# Designing an antibody Fv against ribosomal protein bS6

The target is small ribosomal subunit protein bS6 from unclassified Candidatus Omnitrophota.

Target sequence: MERNYESMMIIRSDLGEDGLENVFNKISRKIEDLGGKVNNTNIWARERNFAYTLRSRGAEKKKFDKGCYWLINFTLDTKEIITLKEAIKLEENILRNIIINRSDK

Starting Fv, with heavy (H:) and light (L:) chains each numbered sequentially: VH: QVQLVQSGAEVKKPGSSVKVSCKASGYEFALHMLSWVRQAPGQGLEYLGIIPPYFDIINYNEKFKGRVTITADKSTSTAYMELSSLRSEDTAVYYCARFYMSAVSSDIGLDVWGQGTMVTVSS VL: DVVMTQSPLSLPVTLGQPASISCRSSQSLVNFRGNTFLYWFQQRPGQSPRRLIYKVSNRDSGVPDRFSGSGSGTDFTLKISRVEAEDVGVYYCMQSYQAPFTFGQGTKLEIK

Here is the predicted structure of the unmutated complex.
């Protein structure tokens, strides 16, 4: 069953504009490959100082005290949401994420 | 309706601490941030910091050099700001304000403000 | 820190006449997606600030259409086409392009 979702993601701040756009495009393509649709996105501030250091996952174990906030609204079949969450988990440049079902809210 | 309701006025002595609460209602607490802004009598507005409640990732204005602590309790939809080592120049009205963010709207920023909490620091 | 400079700081206006408030930022407020993080707030006597305009020119719900915002880059303007008595208060610009968020000094609008 198709549902509406909203996600807030924190992306590492040192990627530059092209690197940030690449992350956006990868996630958007994954949503579309799963049969979903990206409805809207917004980005708030390039950098935000953290009270503590966040550590990236993967081969580059870099610590970050700043991040970029990205919000995305998308439609996706509920059965595919776990597959999307796993893809986000593998994206090393996404430091933190939350996905909330907004369909009946 | 969206509301931010703050705790009541406080009178404090220099060197003590104050903790102001901000209870949010009428929106999804996890998807927006809360900011604290103060206004000394007859003065302008000054940013203290911001918290996205779900991530416990806080930005502080460096001017306060660790005297400000901002927290959030998701279970009660309440944010807190604590200011320590109070000085007379900390006398101000303290506001919480929602920093609205949405993927579906072009709307963004400090859209809803609490009623303010007067904190008076005097000997 | 981004410095926000307003002018004038005091603005006496005759009822029914236009008013204009300038705000300048010490750096561009535009991100790589073309969004400009500039806001206008109104603070009536004894009240909390109220957002009037976000992203340069977008009026908040319930804000009269006599209020308009314009500008680009580092230079921004709030205009009131015909000042009414309820417009008395202090007006602030603010940026959220980078932390700390910073406000202009405020412009006190008064009816003369």
């Amino acid at each position: 069953m198709e549902r509406n979702y909203e996600s807030m993601m924190i992306i590492r701040s040192d990627l530059g504009e092209d690197g940030l756009e690449n992350v956006f495009n990868k996630i958007s393509r994954k949503i579309e490959d799963l049969g979903g649709k990206v409805n809207n996105t917004n980005i708030w501030a390039r950098e935000r100082n953290f009270a503590y250091t966040l550590r990236s996952r993967g081969a580059e174990k870099k610590k970050f005290d700043k991040g970029c906030y990205w919000l995305i609204n998308f439609t996706l079949d509920t059965k595919e949401i776990i597959t999307l969450k796993e893809a986000i988990k593998l994206e090393e440049n996404i430091l933190r994420n939350i996905i909330i079902n907004r369909s009946d809210k | 309706q969206v509301q931010l309701v703050q705790s009541g006025a406080e009178v404090k002595k220099p060197g003590s601490s104050v903790k102001v609460s901000c209870k949010a209602s009428g929106y999804e607490f996890a998807l927006h941030m809360l900011s604290w802004v103060r206004q000394a009598p007859g003065q302008g507005l000054e940013y203290l910091g911001i918290i996205p409640p779900y991530f416990d990732i806080i930005n502080y204005n460096e001017k306060f050099k660790g005297r400000v602590t901002i927290t959030a309790d998701k279970s009660t939809s309440t944010a807190y700001m604590e200011l320590s080592s109070l000085r007379s120049e900390d006398t101000a009205v303290y506001y919480c304000a929602r920093f609205y963010m949405s993927a579906v709207s072009s709307d963004i920023g400090l859209d809803v403000w609490g009623q303010g909490t007067m904190v008076t620091v005097s000997s | 820190d981004v410095v926000m400079t307003q002018s004038p700081l005091s603005l006496p206006v005759t009822l029914g006449q236009p008013a204009s408030i300038s705000c300048r930022s010490s750096q561009s407020l535009v991100n790589f997606r073309g969004n400009t993080f500039l806001y206008w707030f109104q603070q009536r006597p004894g009240q909390s600030p109220r957002r009037l305009i976000y992203k340069v020119s977008n009026r908040d719900s319930g804000v009269p259409d006599r209020f308009s915002g314009s500008g680009s880059g580092t230079d921004f303007t709030l205009k009131i086409s015909r000042v009414e008595a309820e417009d008395v208060g202090v007006y602030y610009c603010m940026q959220s392009y980078q932390a700390p968020f910073t406000f202009g000094q405020g412009t006190k609008l008064e009816i003369k």

Every structure and binding outcome here comes from computation rather than experiment.

## H:A103Q

What happens when glutamine replaces alanine in CDR-H3?

Prediction: H:A103Q is predicted to impair binding severely. In the parent, the best design so far, H:Ala103 nestles against target Glu6, Leu71, Ile72 and Asn73, with a backbone hydrogen bond to Glu6. The candidate cannot be placed reliably, so crowding is only a plausible explanation.

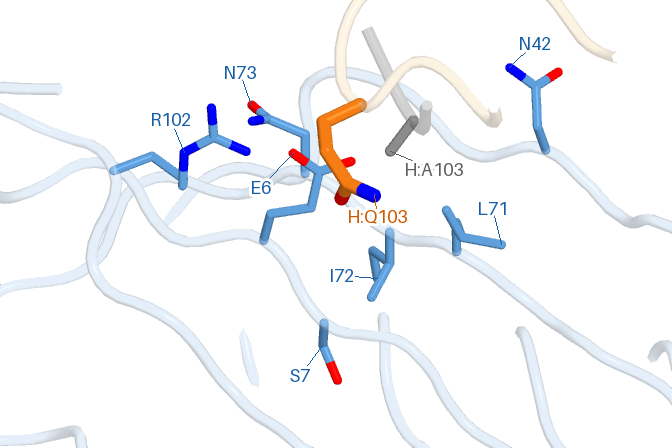
H:A103Q overlaid on the parent's pose, with the old side chain gray, the new one orange and target residues, including Glu6 and Leu71, blue. Each close-up shows one of several predicted models, with close polar atoms joined by dashes; some don't hold up in repeat predictions, and the text doesn't count them.

## H:S102F

How does phenylalanine fare one position earlier?

Prediction: H:S102F is also expected to impair binding sharply. H:Ser102 makes a backbone hydrogen bond to target Asn42. A bulky ring may disturb that arrangement, but the candidate's position is too uncertain to tell.

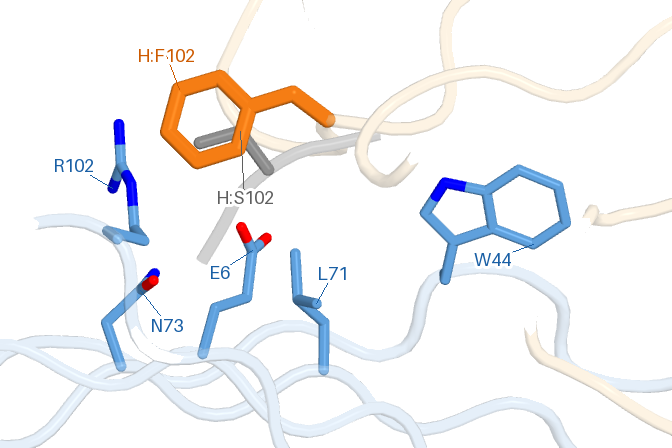
H:S102F with target Glu6, Trp44 and Leu71.

## H:M33L

Does leucine in place of methionine matter in CDR-H1?

Prediction: H:M33L is predicted to improve binding, and this candidate becomes the parent. Methionine touches target Trp44, while leucine reaches both Trp44 and Met8, suggesting that its branched shape suits this hydrophobic patch. Elsewhere, H:Ser102 gains a hydrogen bond to target Glu6, and L:Ser96 a backbone hydrogen bond to Trp44.

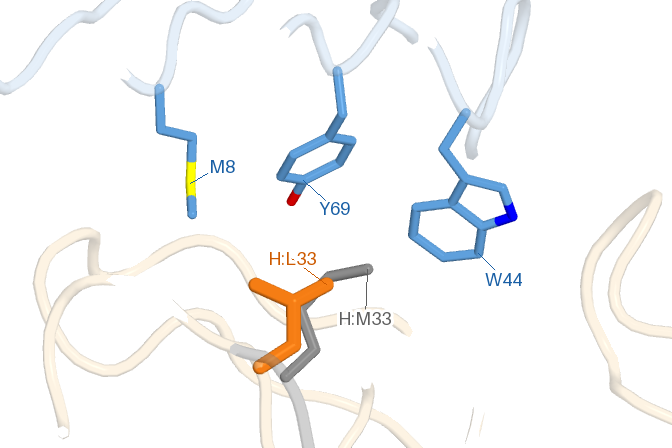
H:M33L beside target Met8, Trp44 and Tyr69.

## H:F55R and H:I57V

What do arginine and valine do together in CDR-H2?

Prediction: The pair is predicted to impair binding greatly. H:Phe55 lies across target Met8, Ile10, Arg96, Asn97 and Ile98, whereas arginine finds no lasting contact. H:Ile57 meets target Phe50 and Leu54, but valine only grazes Ala51 and Tyr52. Lost hydrophobic packing is the likely cost, though the two swaps are not separated.

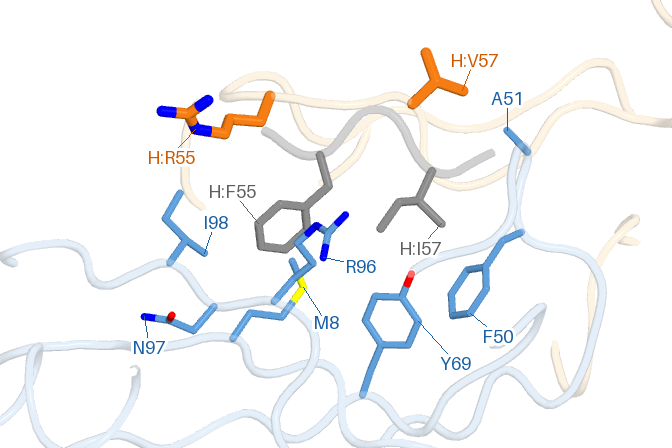
H:F55R and H:I57V with target Met8, Phe50 and Ile98.

## H:A30W and L:R33Y

What comes of adding an aromatic ring to each chain?

Prediction: Modelled binding is heavily impaired. In the parent, H:Ala30 brushes target Ile98 and Ile100, while L:Arg33 forms a salt bridge with target Glu21 and rests on Ile43. Neutral tyrosine cannot keep that bridge, and tryptophan may not fit. Without a dependable model of the complex, neither swap can be singled out.

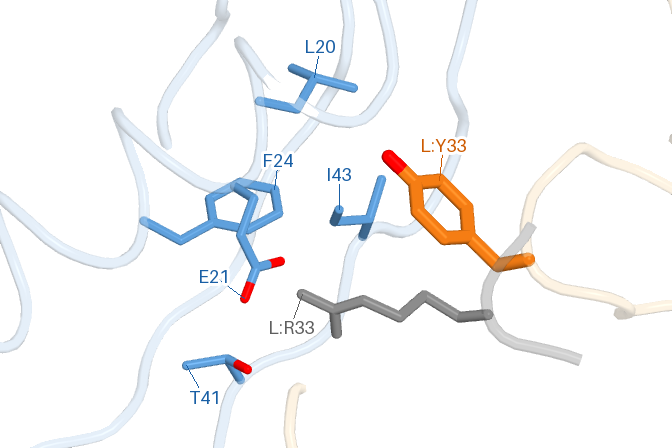
L:R33Y near target Glu21, Phe24 and Ile43.

## H:P52M

How does CDR-H2 respond when proline becomes methionine?

Prediction: H:P52M is expected to improve binding and is carried forward. Proline only skims target Tyr69, while the longer, flexible methionine reaches Met8, plausibly extending the hydrophobic interface. H:Glu28 also gains a salt bridge with target Arg102, although H:Leu31 loses its contacts with Glu6 and Arg102.

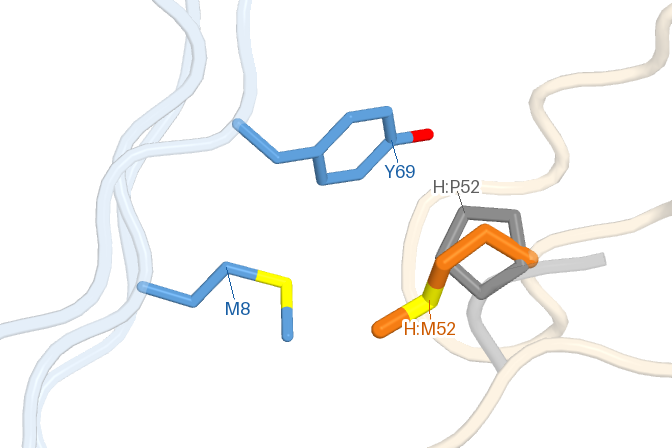
H:P52M with target Met8 and Tyr69.

## H:V104T

Does a hydroxyl group make a difference here in CDR-H3?

Prediction: H:V104T leaves predicted binding about the same, so the parent stays. Valine and threonine have similar shapes and both lean on target Asn73, which apparently accepts either.

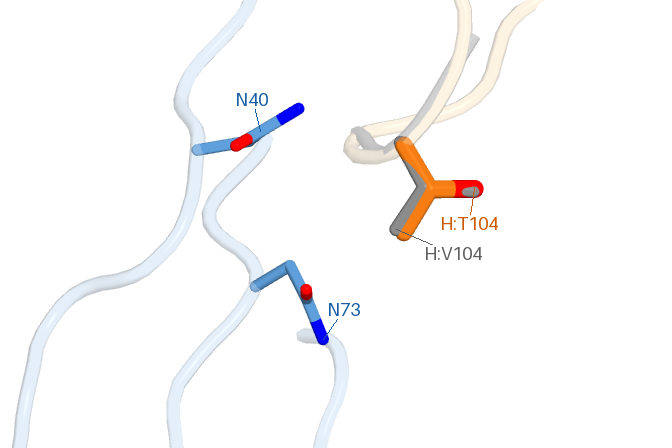
H:V104T near target Asn40 and Asn73.

## H:A103E

What if H:Ala103 becomes acidic?

Prediction: H:A103E is predicted to impair binding drastically. Glutamate gives up alanine's packing against target Glu6, Ile72 and Asn73 and meets Thr41 and Asn42 instead. It hydrogen-bonds to Asn42, but H:Ser102 and H:Ser105 lose their backbone bonds to that residue. The larger side chain seems to disrupt its neighbours.

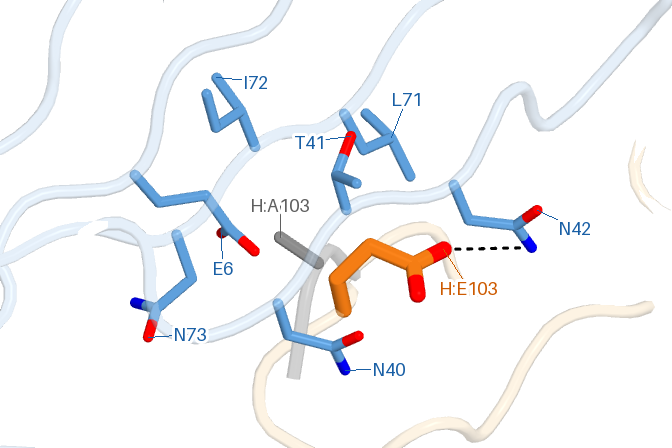
H:A103E among target Glu6, Thr41, Asn42 and Leu71.

## H:D56M and H:A103K

And lysine there, alongside methionine in CDR-H2?

Prediction: These swaps are expected to impair binding. H:Met56 keeps aspartate's backbone hydrogen bond to target Tyr52. H:Lys103 loses alanine's contacts with target Leu71, Ile72 and Asn73 and brings a positive charge close to Arg102. Lysine is the likelier cause, given the other larger residues tried there, but it is not tested alone.

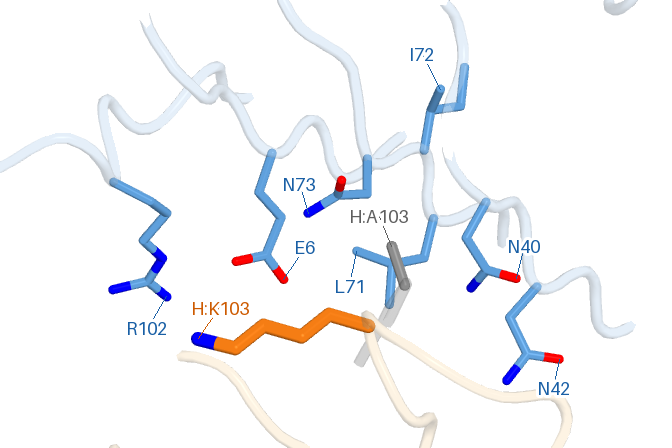
H:A103K with target Glu6, Asn40 and Arg102.

## H:F55W

What does a larger ring do in place of H:Phe55?

Prediction: Computed binding is essentially unchanged by H:F55W, and phenylalanine stays. Tryptophan covers the same target patch, adding contact with Tyr69 and a backbone hydrogen bond to Tyr52. Phenylalanine may already supply the packing that matters.

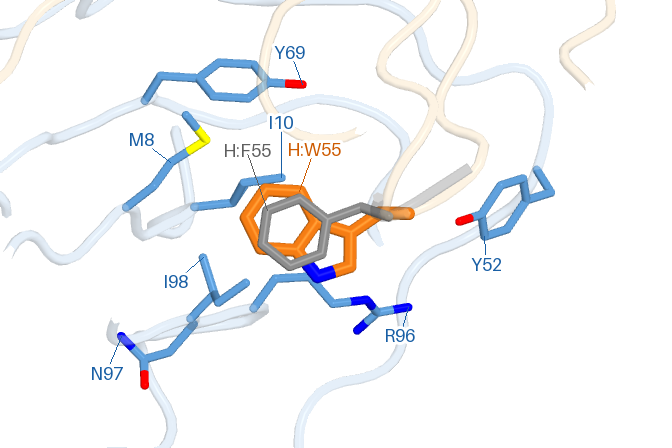
H:F55W with target Met8, Ile10, Tyr52 and Tyr69.

## H:I57V and L:N35D

How does valine in CDR-H2 combine with aspartate in CDR-L1?

Prediction: The combination is predicted to improve binding, and both swaps join the parent. H:Val57 keeps isoleucine's contacts with target Phe50 and Leu54 and adds Ile10. L:Asp35 lightly brushes target Ile43, where asparagine has no stable contact, and H:Met101 gains target Asn42 and Ile43.

Neither swap can take sole credit. Still, valine's acceptance here suggests that arginine is the main problem in the earlier H:F55R and H:I57V candidate.

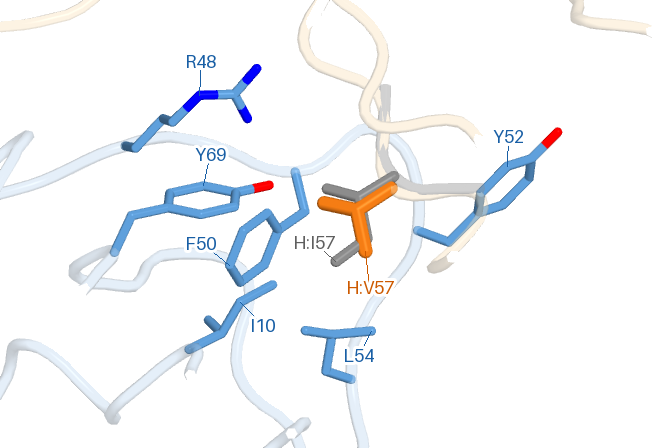
H:I57V beside target Ile10, Phe50 and Leu54.

## H:F55W and L:F37W

What follows when two phenylalanines become tryptophans?

Prediction: Binding is expected to stay roughly level, and neither swap is kept. H:Trp55 adds target Met9 and Tyr69 to the old footprint, while L:Trp37 sits against target Trp44 as phenylalanine does. H:Met52 loses its contact with Tyr69, so the packing may simply be redistributed.

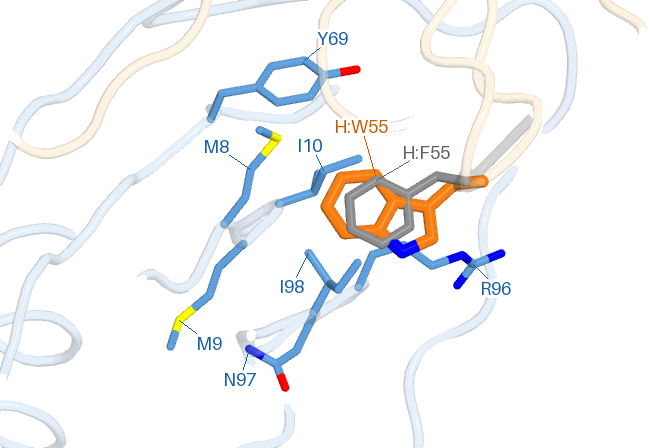
H:F55W with target Met8, Met9, Tyr69 and Ile98.

## L:S96A

Does removing a hydroxyl from CDR-L3 change anything?

Prediction: L:S96A has little effect on predicted binding, and serine remains. Both residues make a backbone hydrogen bond to target Trp44, an interaction that evidently does not need the hydroxyl.

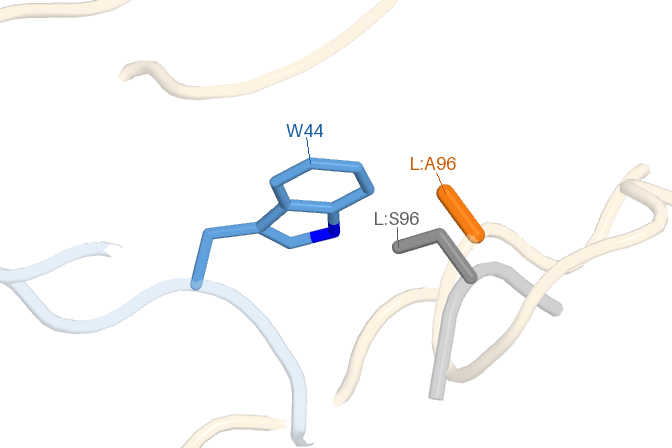
L:S96A next to target Trp44.

## H:F99V

What if valine replaces a ring in CDR-H3?

Prediction: H:F99V is predicted to impair binding. H:Phe99 rests against target Trp44, but valine makes no sustained contact with the target. It is probably too short to reach the indole ring.

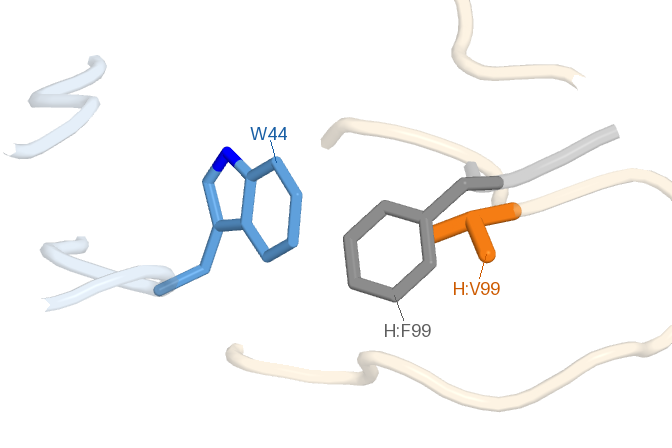
H:F99V with target Trp44.

## H:L33I and H:S106N

How do isoleucine in CDR-H1 and asparagine in CDR-H3 fare together?

Prediction: Modelled binding hardly moves, and the parent is retained. H:Leu33 now contacts target Tyr69, and isoleucine keeps that contact while adding Trp44. At H:106, serine and asparagine both only graze target Asn42. Each swap preserves the general chemistry of its site, which may explain the tie.

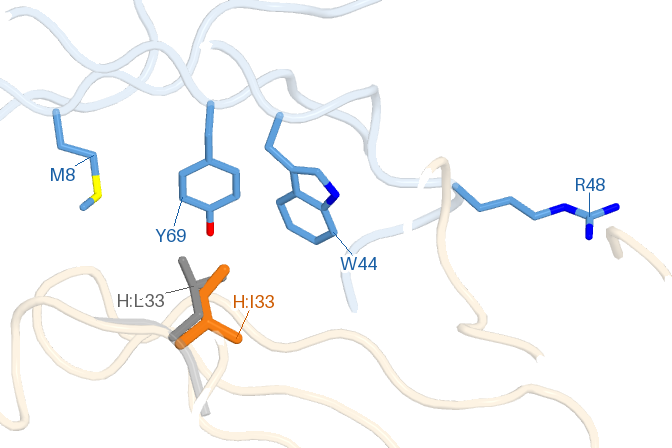
H:L33I near target Met8, Trp44 and Tyr69.

## H:M101W and H:I108F

What do two more aromatic residues do in CDR-H3?

Prediction: Together they are expected to impair binding. H:Met101 spans target Asn42, Ile43, Trp44 and Leu71, whereas tryptophan keeps only Leu71 and turns to Ser7, Met8 and Ile100. H:Phe108 retains isoleucine's contact with target Trp44 and adds Leu71. Meanwhile H:Leu33 and H:Met52 lose their packing, suggesting that bulk from one or both swaps displaces them.

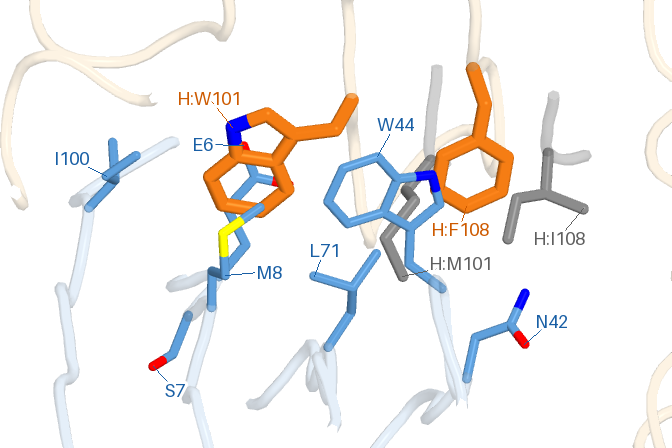
H:M101W and H:I108F among target Met8, Trp44, Leu71 and Ile100.

## L:F37W

What does the CDR-L1 tryptophan do on its own?

Prediction: L:F37W makes no appreciable difference to predicted binding and is not adopted. Either ring lies against target Trp44. Contacts shift in CDR-H3, where H:Met101 trades target Asn42 and Ile43 for Met8, with no apparent net benefit.

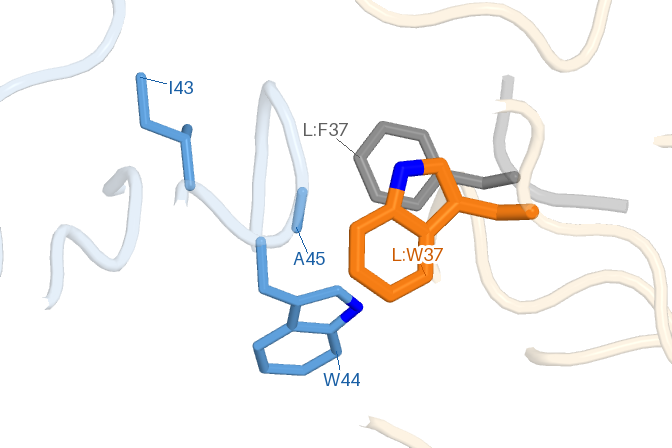
L:F37W beside target Ile43, Trp44 and Ala45.

## The final design: H:M33L, H:P52M, H:I57V and L:N35D

The best candidate carries these four swaps. Together they are predicted to improve binding greatly over the starting Fv, and the interface is modelled with confidence.

Final sequence: VH: QVQLVQSGAEVKKPGSSVKVSCKASGYEFALHLLSWVRQAPGQGLEYLGIIMPYFDVINYNEKFKGRVTITADKSTSTAYMELSSLRSEDTAVYYCARFYMSAVSSDIGLDVWGQGTMVTVSS VL: DVVMTQSPLSLPVTLGQPASISCRSSQSLVNFRGDTFLYWFQQRPGQSPRRLIYKVSNRDSGVPDRFSGSGSGTDFTLKISRVEAEDVGVYYCMQSYQAPFTFGQGTKLEIK

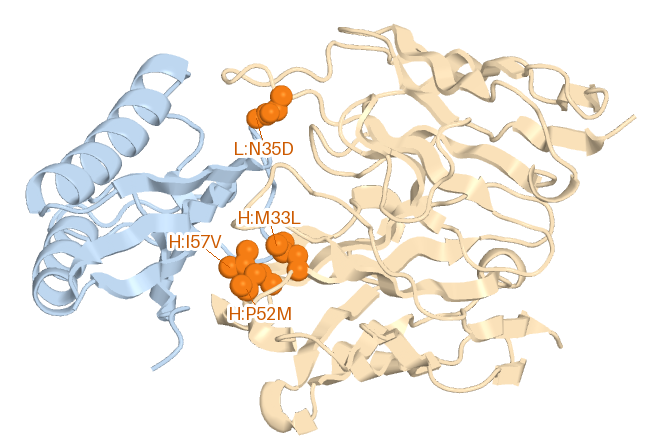
The final complex, with the target pale blue, the binder pale orange and side chains that differ from the start as orange spheres.

## What this target wants from a binder

The predictions favor hydrophobic cover for target Met8, Ile10, Phe50, Tyr69 and Ile98. That means an aromatic ring at H:55, where phenylalanine and tryptophan do equally well, methionine at H:52, and leucine or isoleucine at H:33. Valine suits H:57, though its benefit appears only alongside L:N35D.

Target Trp44 is a second hub, surrounded by H:Phe99, H:Met101, H:Ile108, L:Phe37 and L:Phe101. The models favor keeping the ring at H:99 and accept either phenylalanine or tryptophan at L:37.

Along target Asn40 and Asn42, CDR-H3 makes backbone hydrogen bonds, and small residues fare best: serine at H:102 and alanine at H:103. Salt bridges link H:Glu28 to target Arg102 and L:Arg33 to target Glu21, though neither is tested in isolation.

The predictions argue against long side chains at H:103 whatever their charge, phenylalanine at H:102, and enlarging H:101 and H:108 together. Arginine at H:55 and the pairing of H:A30W with L:R33Y also look unfavorable, on evidence from double swaps. Overall, the models favor side chains that reach a hydrophobic surface while leaving the surrounding loops in place.